Engineer: The target is an IPExxxVDY family protein from Hymenobacter, with this sequence: MTNSIITFSAAYDDGLGIFDVTIRHRAIEAHMHFYGEPDAWNQFGKQLLSFPRSAVDCVTFEAGSNAQDQDFLILQAYCYNAGGHSALKVVVADNHNDPSRYRLEFSIPAEPASLNKLGRLLSGWQIENNSEIVWEAQVS

The starting minibinder is: SYAEEYLKYLLKEPKERIKELQKAPEEEKLEIINEILEILNAIMENEEFPEKYREKAKDIFLLHRKMQKRAEAQ

The predicted pose of the binder on its target:
Amino acid sequence: MTNSIITFSAAYDDGLGIFDVTIRHRAIEAHMHFYGEPDAWNQFGKQLLSFPRSAVDCVTFEAGSNAQDQDFLILQAYCYNAGGHSALKVVVADNHNDPSRYRLEFSIPAEPASLNKLGRLLSGWQIENNSEIVWEAQVS
Amino acid sequence: SYAEEYLKYLLKEPKERIKELQKAPEEEKLEIINEILEILNAIMENEEFPEKYREKAKDIFLLHRKMQKRAEAQ
């Protein structure tokens, strides 16, 4: 059994967070590079701490724009059945023209406790002091 | 100091190039990454700059070095 892994990397300068995400799931390896508020991952992490608040809860992170000519990332924790099972949805895409255009969309099964752990890792991440964190998805 | 002011200018240019990566066509990304790395390496190697600026440039450099290696492997 090979668990899925997400590696979050960051650098910081003068109010700007500079981020890289590498996602390995089954035969897929996806990469996304973006920048934004230094606390962007902290804010997503805080929302994950109490996930799920209900059987229809979801918590979403977005980076970039679905607008033309920009790379785009979605990470969304959600419940996918009435038994309370959960997953992390991943979208990595750009809006370039062919032949450079790509879009990847898949879900990583992960139990609520595993997503809560991701929440603790991200909410406590001080990107000035630690350039990288790693999360391994657990299904049980 | 004048060195710190000059360094702030240099870091502004790499940060603008970083923003360009998110919008650049795939075939242009490696050239932009190489330009970012060249500028940051020059900052890292100049012992006249304060240690904090060289360390900051190194952090940004290492992040983009990962991108460079991935692009060259393709």
């Amino acid at each position: 059994m090979t668990n899925s892994i997400i590696t979050f990397s960051a650098a910081y300068d003068d109010g700007l967070g500079i981020f890289d995400v590498t996602i390995r799931h089954r035969a897929i390896e996806a990469h996304m590079h973006f920048y934004g508020e230094p606390d962007a991952w902290n804010q997503f992490g805080k929302q994950l701490l109490s996930f799920p608040r209900s059987a229809v809860d979801c918590v979403t992170f977005e980076a970039g724009s679905n607008a033309q000519d920009q790379d785009f990332l979605i990470l969304q924790a959600y419940c996918y059945n009435a038994g309370g099972h959960s997953a992390l949805k991943v979208v990595v895409a750009d809006n370039h023209n062919d032949p450079s255009r790509y879009r990847l969309e898949f879900s990583i099964p992960a139990e609520p406790a595993s997503l809560n752990k991701l929440g603790r890792l991200l909410s406590g991440w001080q990107i000035e002091n630690n350039s990288e964190i790693v999360w391994e998805a657990q299904v049980s | 100091s004048y060195a710190e002011e000059y360094l702030k200018y240099l870091l502004k240019e790499p940060k603008e190039r970083i923003k360009e990566l998110q919008k650049a066509p795939e075939e242009e990304k490696l050239e932009i990454i190489n330009e970012i790395l060249e500028i940051l390496n020059a900052i890292m190697e100049n012992e006249e700059f304060p240690e904090k600026y060289r360390e900051k440039a190194k952090d940004i450099f290492l992040l983009h070095r990962k991108m460079q290696k991935r692009a060259e492997a393709q």

Analyst: All structures here are computed, and each effect comes from comparing predicted interfaces, not from measurement.

Engineer: The first trial is L63V. The binder's Leu63, in helix 3, rests against the target's Ser9, Ala10 and Ile18. What does valine do?

Analyst: Predicted binding is greatly reduced, and the binder can no longer be placed reliably. Valine is shorter and less suited to a helix, so it may support this strand contact poorly. The starting design remains the running best.

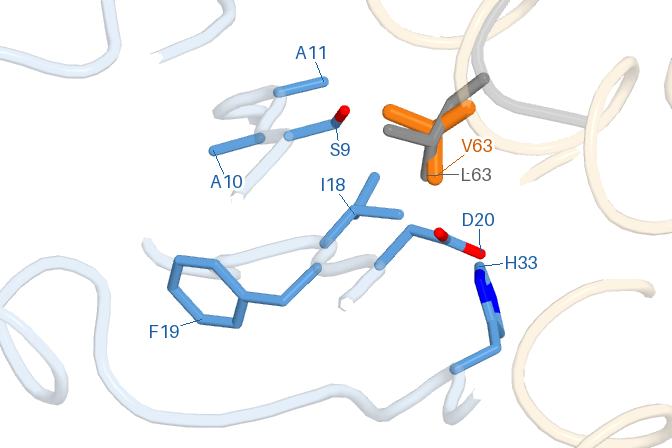
Binder L63V near target Ser9, Ala10 and Ile18, with the old side chain gray, the new one orange and target residues blue. These views use one predicted model apiece and draw its polar contacts as dashes; the text follows the consensus of the predictions, so the two can differ.

Engineer: What about A24D? The binder's Ala24 sits in a loop, its backbone hydrogen-bonded to the target's His96.

Analyst: It is far inferior by the score and is dropped. No dependable binding arrangement emerges. Perhaps the loop's close approach tolerates little beyond a methyl group.

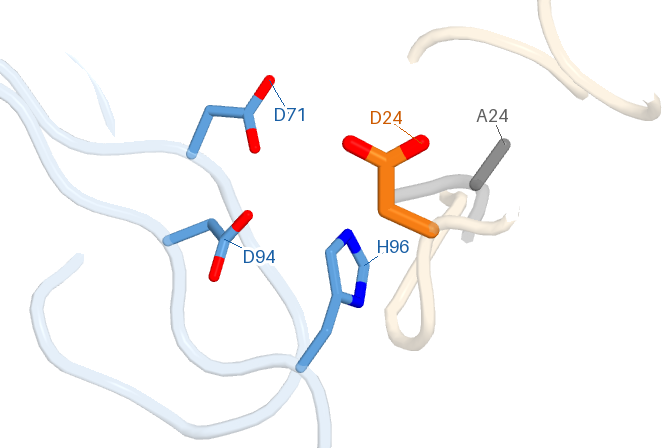
Binder A24D overlaid on the earlier pose, near target Asp71, Asp94 and His96.

Engineer: In P14K, the binder's Pro14 in helix 1 has no consistent contact with the target. How does lysine fare?

Analyst: Predicted binding is improved, and this becomes the running best. Lys14 forms a salt bridge with the target's Asp13, and the binder shifts. Its Lys15 leaves target Asp13 and Leu16 for Asp14, while its Leu21 and Gln22 take over from Lys19 against target Tyr35. A positive charge probably suits this acidic patch, though removing proline may also alter the helix.

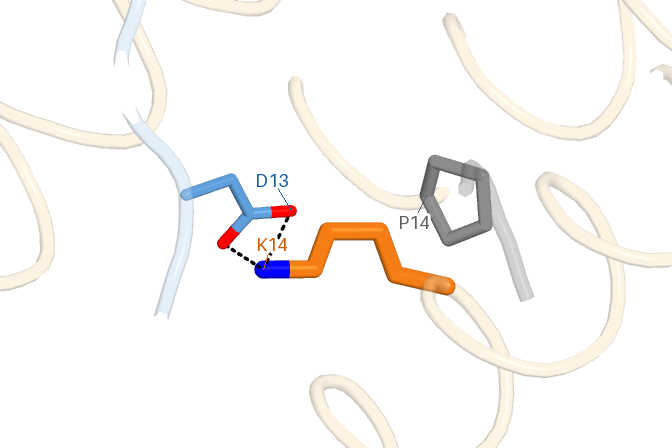
Binder P14K beside target Asp13.

Engineer: With Lys14 in place, what happens with M67Y? The binder's Met67, in helix 3, lies against the target's His33.

Analyst: It underperforms in silico and is not kept. Tyrosine touches target Ile18, Asp20 and His33 and hydrogen-bonds to Asp20, and binder Ile18 meets target Leu16. However, binder Leu63 loses target Ala10 and Ala11, and binder His64 loses target Ile18. The rigid ring seems to gain contacts at its neighbors' expense.

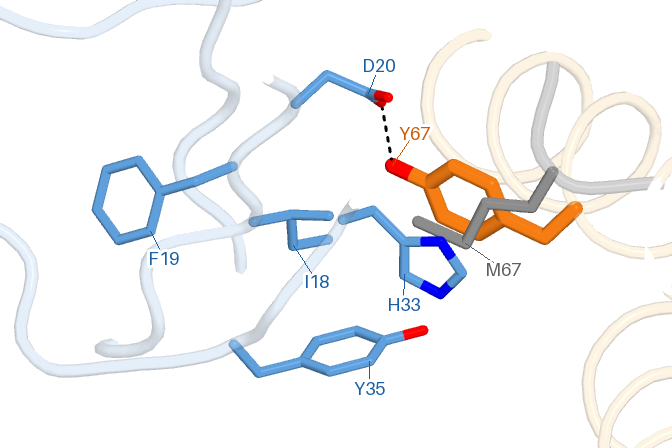
Binder M67Y near target Ile18, Asp20 and His33.

Engineer: And I60L? The binder's Ile60, also in helix 3, contacts the target's Asp13 and Ile18.

Analyst: That is predicted to destabilize the complex substantially, so isoleucine stays. Leucine keeps target Asp13 but loses target Ile18. The two side chains are the same size, which suggests that the position of the branch matters for this hydrophobic contact.

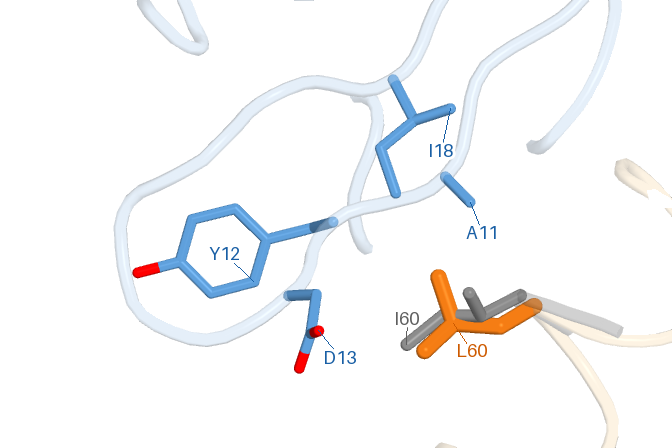
Binder I60L near target Asp13 and Ile18.

Engineer: K66M replaces the binder's Lys66, a helix 3 residue hydrogen-bonded to the target's Ser9. What follows?

Analyst: The replacement is expected to hurt, and the running best stands. Methionine settles against target Asp20 and loses the hydrogen bond. An amino group probably suits these polar surroundings better.

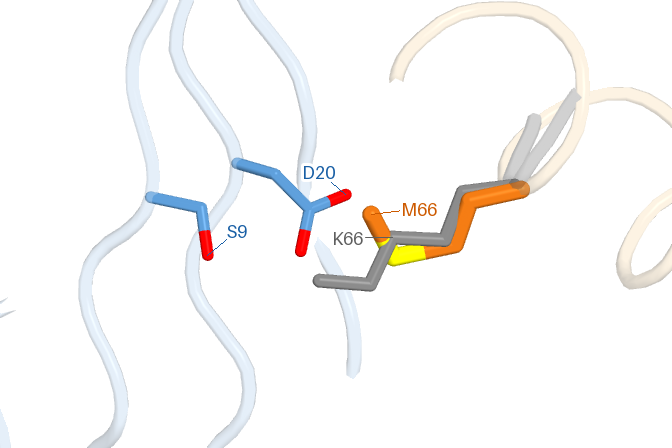
Binder K66M near target Ser9 and Asp20.

Engineer: How does L63V do on the Lys14 design, where binder Leu63 touches target Ala10, Ala11 and Ile18?

Analyst: It is inferior by the score and is set aside. Valine reaches the same residues, but binder Lys66 now only touches target Ser9, without the hydrogen bond. The shorter side chain may subtly change how helix 3 sits.

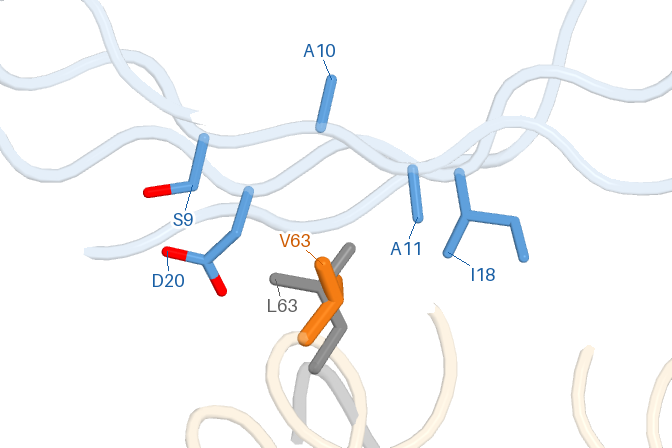
Binder L63V near target Ser9, Ala10, Ala11 and Ile18.

Engineer: Next is I18E. The binder's own Ile18, in helix 1, leans on the target's Tyr35. What does glutamate do there?

Analyst: It outperforms the running best in silico and is carried forward with Lys14. Glu18 still meets target Tyr35, though it lies near the like-charged target Asp13. The binder shifts again: the backbones of its Lys23 and Ala24 hydrogen-bond to target His96, and its Leu21 moves from target Tyr35 to His33. Binder Lys15 loses its salt bridge to target Asp14, while binder Glu26 escapes a like-charge encounter with target Asp71. The benefit probably comes from this repositioning, since glutamate's own contacts do not explain it.

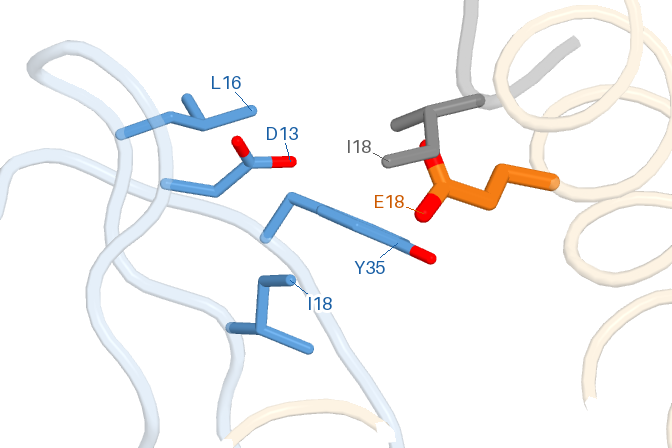
Binder I18E near target Asp13 and Tyr35.

Engineer: On that design, what about A24E? Binder Ala24 has its backbone bond to target His96.

Analyst: Predicted binding is reduced, so alanine is retained. Glu24 preserves that bond, but neighboring binder Lys23 loses its own to His96. The added side chain may nudge the loop out of alignment.

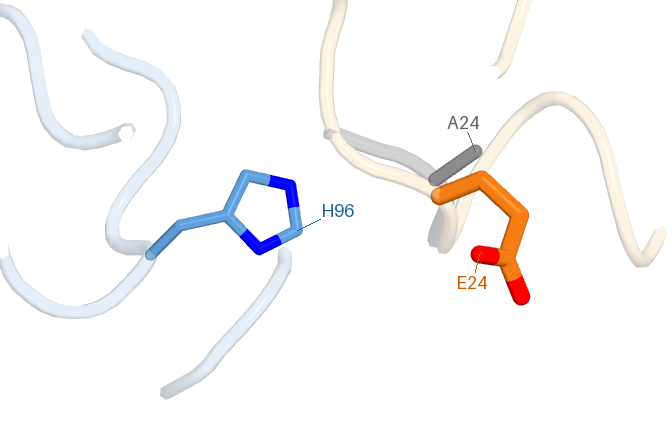
Binder A24E beside target His96.

Engineer: And A24N, putting a neutral amide at that same contact with target His96?

Analyst: It underperforms badly in silico and is discarded. Asparagine hydrogen-bonds to target Asp71, which it also rests against, and to the backbones of target Asp69 and Asp94. Binder Glu26 gains target His96 and Ser100. But binder positions 23 to 25 lose their hold on His96, and binder Leu21 leaves target His33. The new bonds apparently fail to repay the disruption, and negative charge cannot be the whole problem at this position.

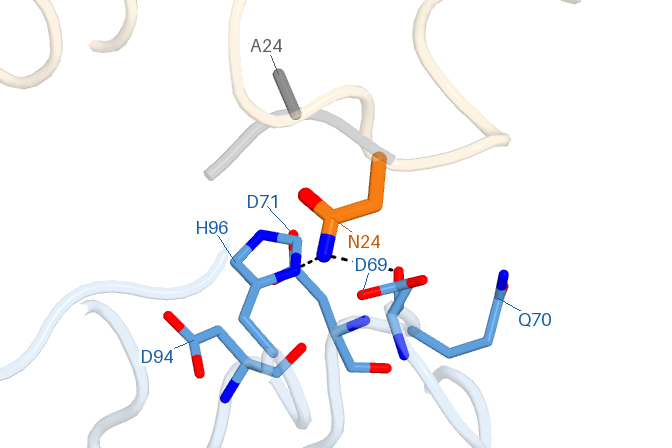
Binder A24N near target Asp69, Asp71, Asp94 and His96.

Engineer: In Q22E, the binder's Gln22 in helix 1 lies against the target's Tyr35. Does swapping amide for acid matter?

Analyst: It is expected to hurt a great deal, and Gln22 stays. The binder's placement becomes uncertain. The shapes are nearly identical, so the likely cause is the added charge near an acidic target surface, or the loss of a hydrogen-bond donor.

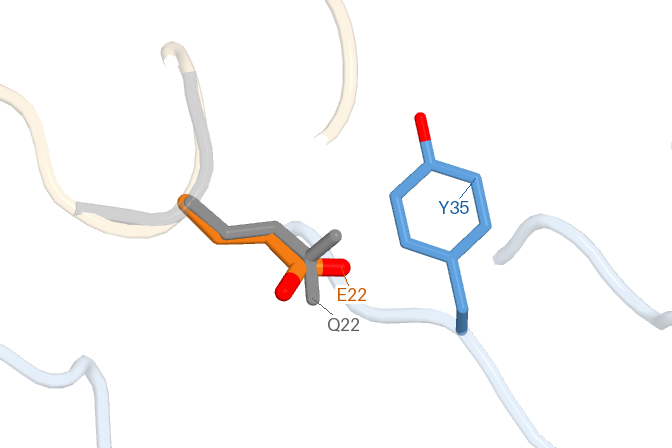
Binder Q22E overlaid on the earlier pose, beside target Tyr35.

Engineer: What does K14Y do? Binder Lys14 is salt-bridged to target Asp13.

Analyst: Predicted binding is sharply reduced, so lysine remains. Tyrosine only grazes target Asp13, Ile18 and Tyr35. Binder Glu18 moves away from Asp13 and hydrogen-bonds to target His33, evidently without compensating. This suggests that lysine contributes through its charge, beyond simply displacing proline.

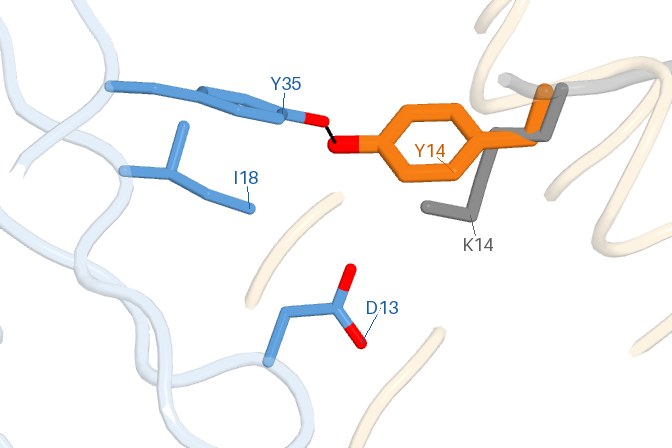
Binder K14Y near target Asp13, Ile18 and Tyr35.

Engineer: Consider R70G. The binder's Arg70, in helix 3, forms a salt bridge with target Asp20, hydrogen-bonds to target Thr22 and His31, and lies against His31.

Analyst: The variant is far inferior by the score and is dropped, with no trustworthy docked position. Glycine removes the side chain behind all those interactions and may also loosen the helix.

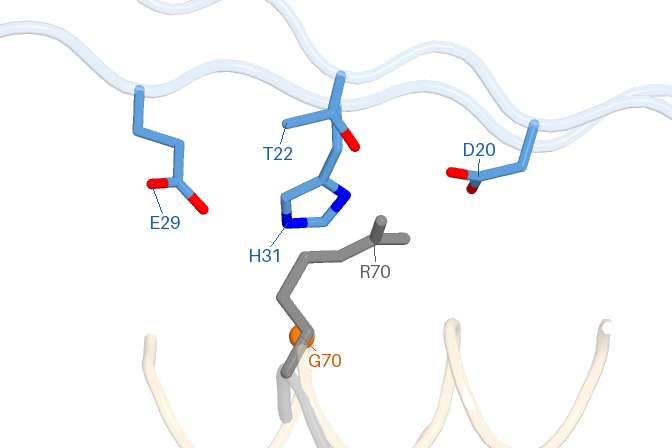
Binder R70G overlaid on the earlier pose, near target Asp20, Thr22 and His31.

Engineer: How about D59K? The binder's Asp59, in helix 3, only brushes the target's Ala11.

Analyst: It is predicted to destabilize the complex considerably, so the running best is unchanged. Lysine makes glancing contact with target Ala11 and Glu128, and binder Leu21 loses target His33. These small changes do not readily explain so large an effect.

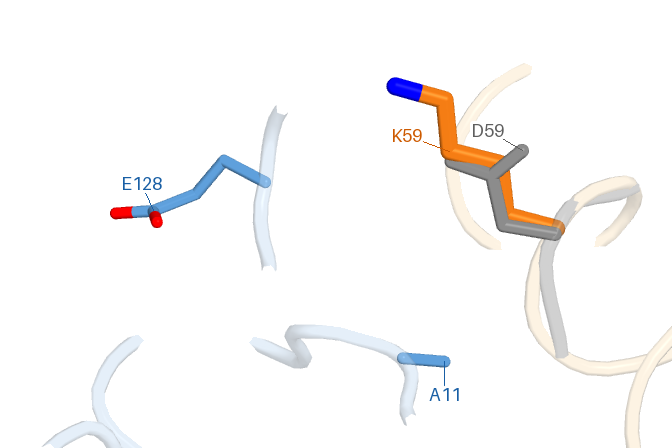
Binder D59K near target Ala11 and Glu128.

Engineer: R70K keeps the positive charge where binder Arg70 engages target Asp20, Thr22 and His31. What is the result?

Analyst: Lysine underperforms by a wide margin in silico and is not adopted. The prediction finds no convincing placement. Charge alone seems insufficient: arginine's flat guanidinium group can donate hydrogen bonds in several directions while lying against a histidine ring, which lysine cannot match.

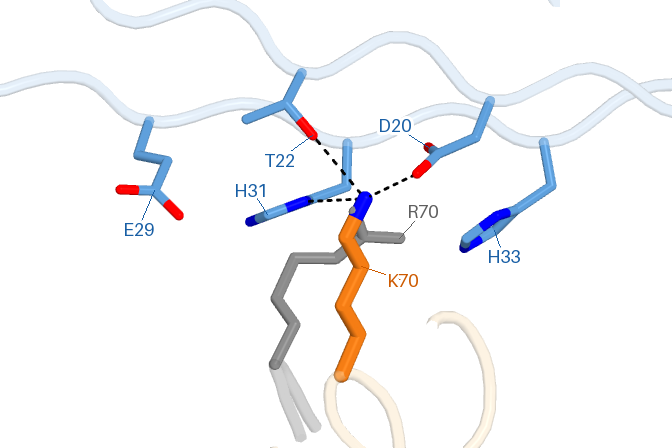
Binder R70K near target Asp20, Thr22 and His31.

Engineer: And D59Y, where binder Asp59 has just that faint contact with target Ala11?

Analyst: Predicted binding is much reduced, and aspartate stays. Tyrosine reaches target Asn130, binder Lys15 pairs with target Asp14, and binder His64 hydrogen-bonds to target Tyr35. Meanwhile, binder Lys56 loses its bridge to Asp14 and binder Lys23 its bond to target His96. Given the lysine result too, Asp59 may help maintain the binder's shape or position, though that is uncertain.

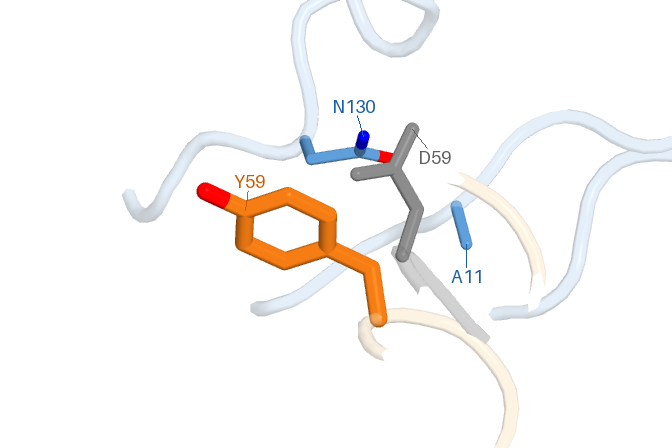
Binder D59Y near target Ala11 and Asn130.

Engineer: What about L63V with both Lys14 and Glu18 present? Binder Leu63 now covers target Ser9, Ala10, Ala11 and Ile18.

Analyst: It is expected to hurt severely and is left out. The binding arrangement cannot be predicted with confidence. Valine trails in every background tried, suggesting that leucine's reach or helical preference matters consistently.

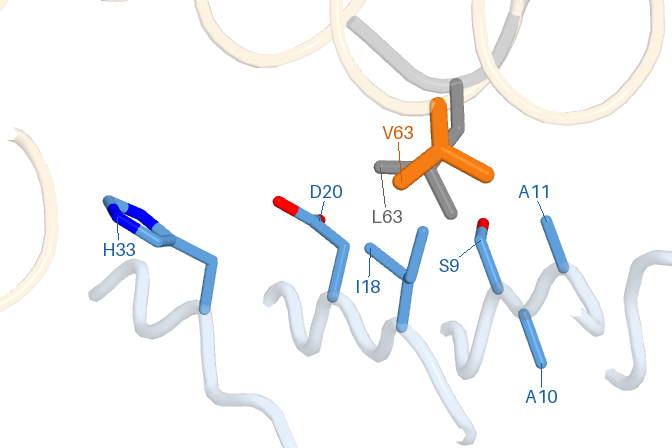
Binder L63V near target Ser9, Ala10, Ala11 and Ile18.

Engineer: A24Y puts a ring where binder Ala24 bonds through its backbone to target His96. How does it compare?

Analyst: It is far inferior by the score, so Ala24 remains. No reliable placement is found. Acidic, amide and aromatic replacements all trail alanine, which fits a loop best served by a small side chain, although the penalty does not simply follow size.

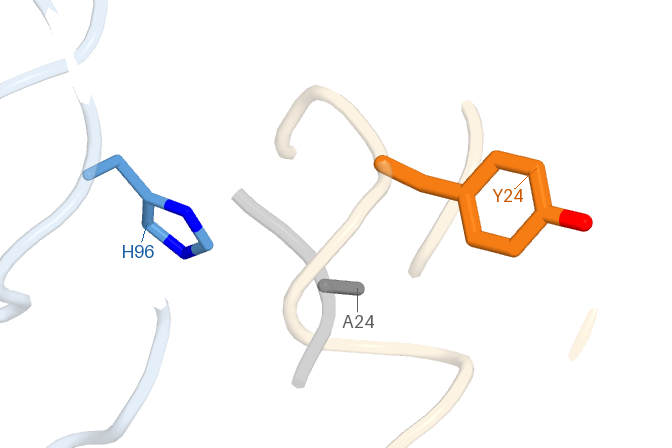
Binder A24Y overlaid on the earlier pose, beside target His96.

Engineer: In E26K, the binder's Glu26 in helix 2 only skims the target's His31. What does reversing its charge do?

Analyst: That is predicted to destabilize the complex greatly, and it is not kept. Lysine finds no lasting partner on the target. Binder His64 gains contact with target Ile18 and a hydrogen bond to target Tyr35, but binder Ala24 loses its bond to target His96. The cost may come indirectly, through the adjacent loop.

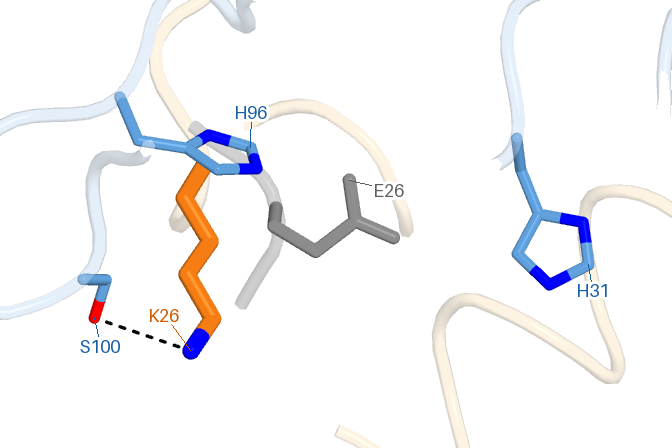
Binder E26K near target His31, His96 and Ser100.

Engineer: Which design is best overall?

Analyst: The one carrying P14K and I18E. It is far superior to the start by the score, and its interface is predicted with confidence. Its sequence is: SYAEEYLKYLLKEKKEREKELQKAPEEEKLEIINEILEILNAIMENEEFPEKYREKAKDIFLLHRKMQKRAEAQ

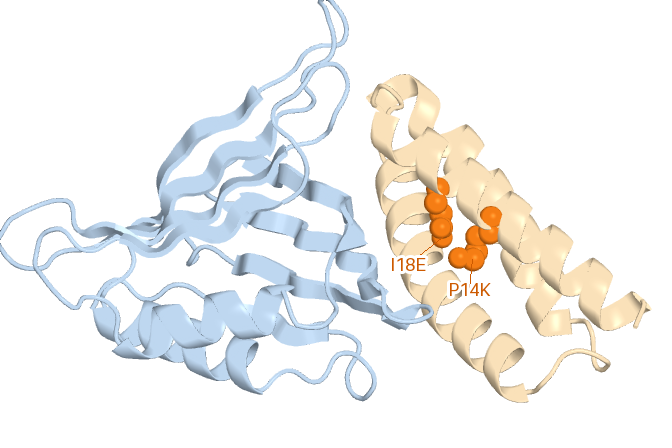
The whole final complex, with the target pale blue, the binder pale orange and the side chains that differ from the start as orange spheres.

Engineer: What does this target want from a binder?

Analyst: Along the target's strands, the predictions favor precisely shaped hydrophobic residues from binder helix 3: Ile60 against target Ile18, Leu63 over target Ser9 to Ala11 and Ile18, and flexible Met67 against target His33. Around these, they favor positive side chains: binder Lys14 for target Asp13, Lys66 for target Ser9 and Glu132, and specifically arginine at binder position 70 for target Asp20, Thr22 and His31.

At target Tyr35, they favor neutral binder Gln22 alongside Glu18, whose benefit seems tied to the overall positioning. At target His96, they favor a binder loop that keeps Ala24 and hydrogen-bonds through its backbone. Other modelled contacts, not tested by replacement, include binder Lys56 with target Asp13 and Asp14, binder Lys29 with target Asp71, and binder Glu27 with target Ser100.

The predictions argue against enlarging binder position 24, putting tyrosine at 14 or 67, or assuming that a similar residue will do at 22, 60, 63 or 70. They also favor keeping binder Glu26 and Asp59 despite their faint contacts, and avoiding new interactions that dislodge established ones.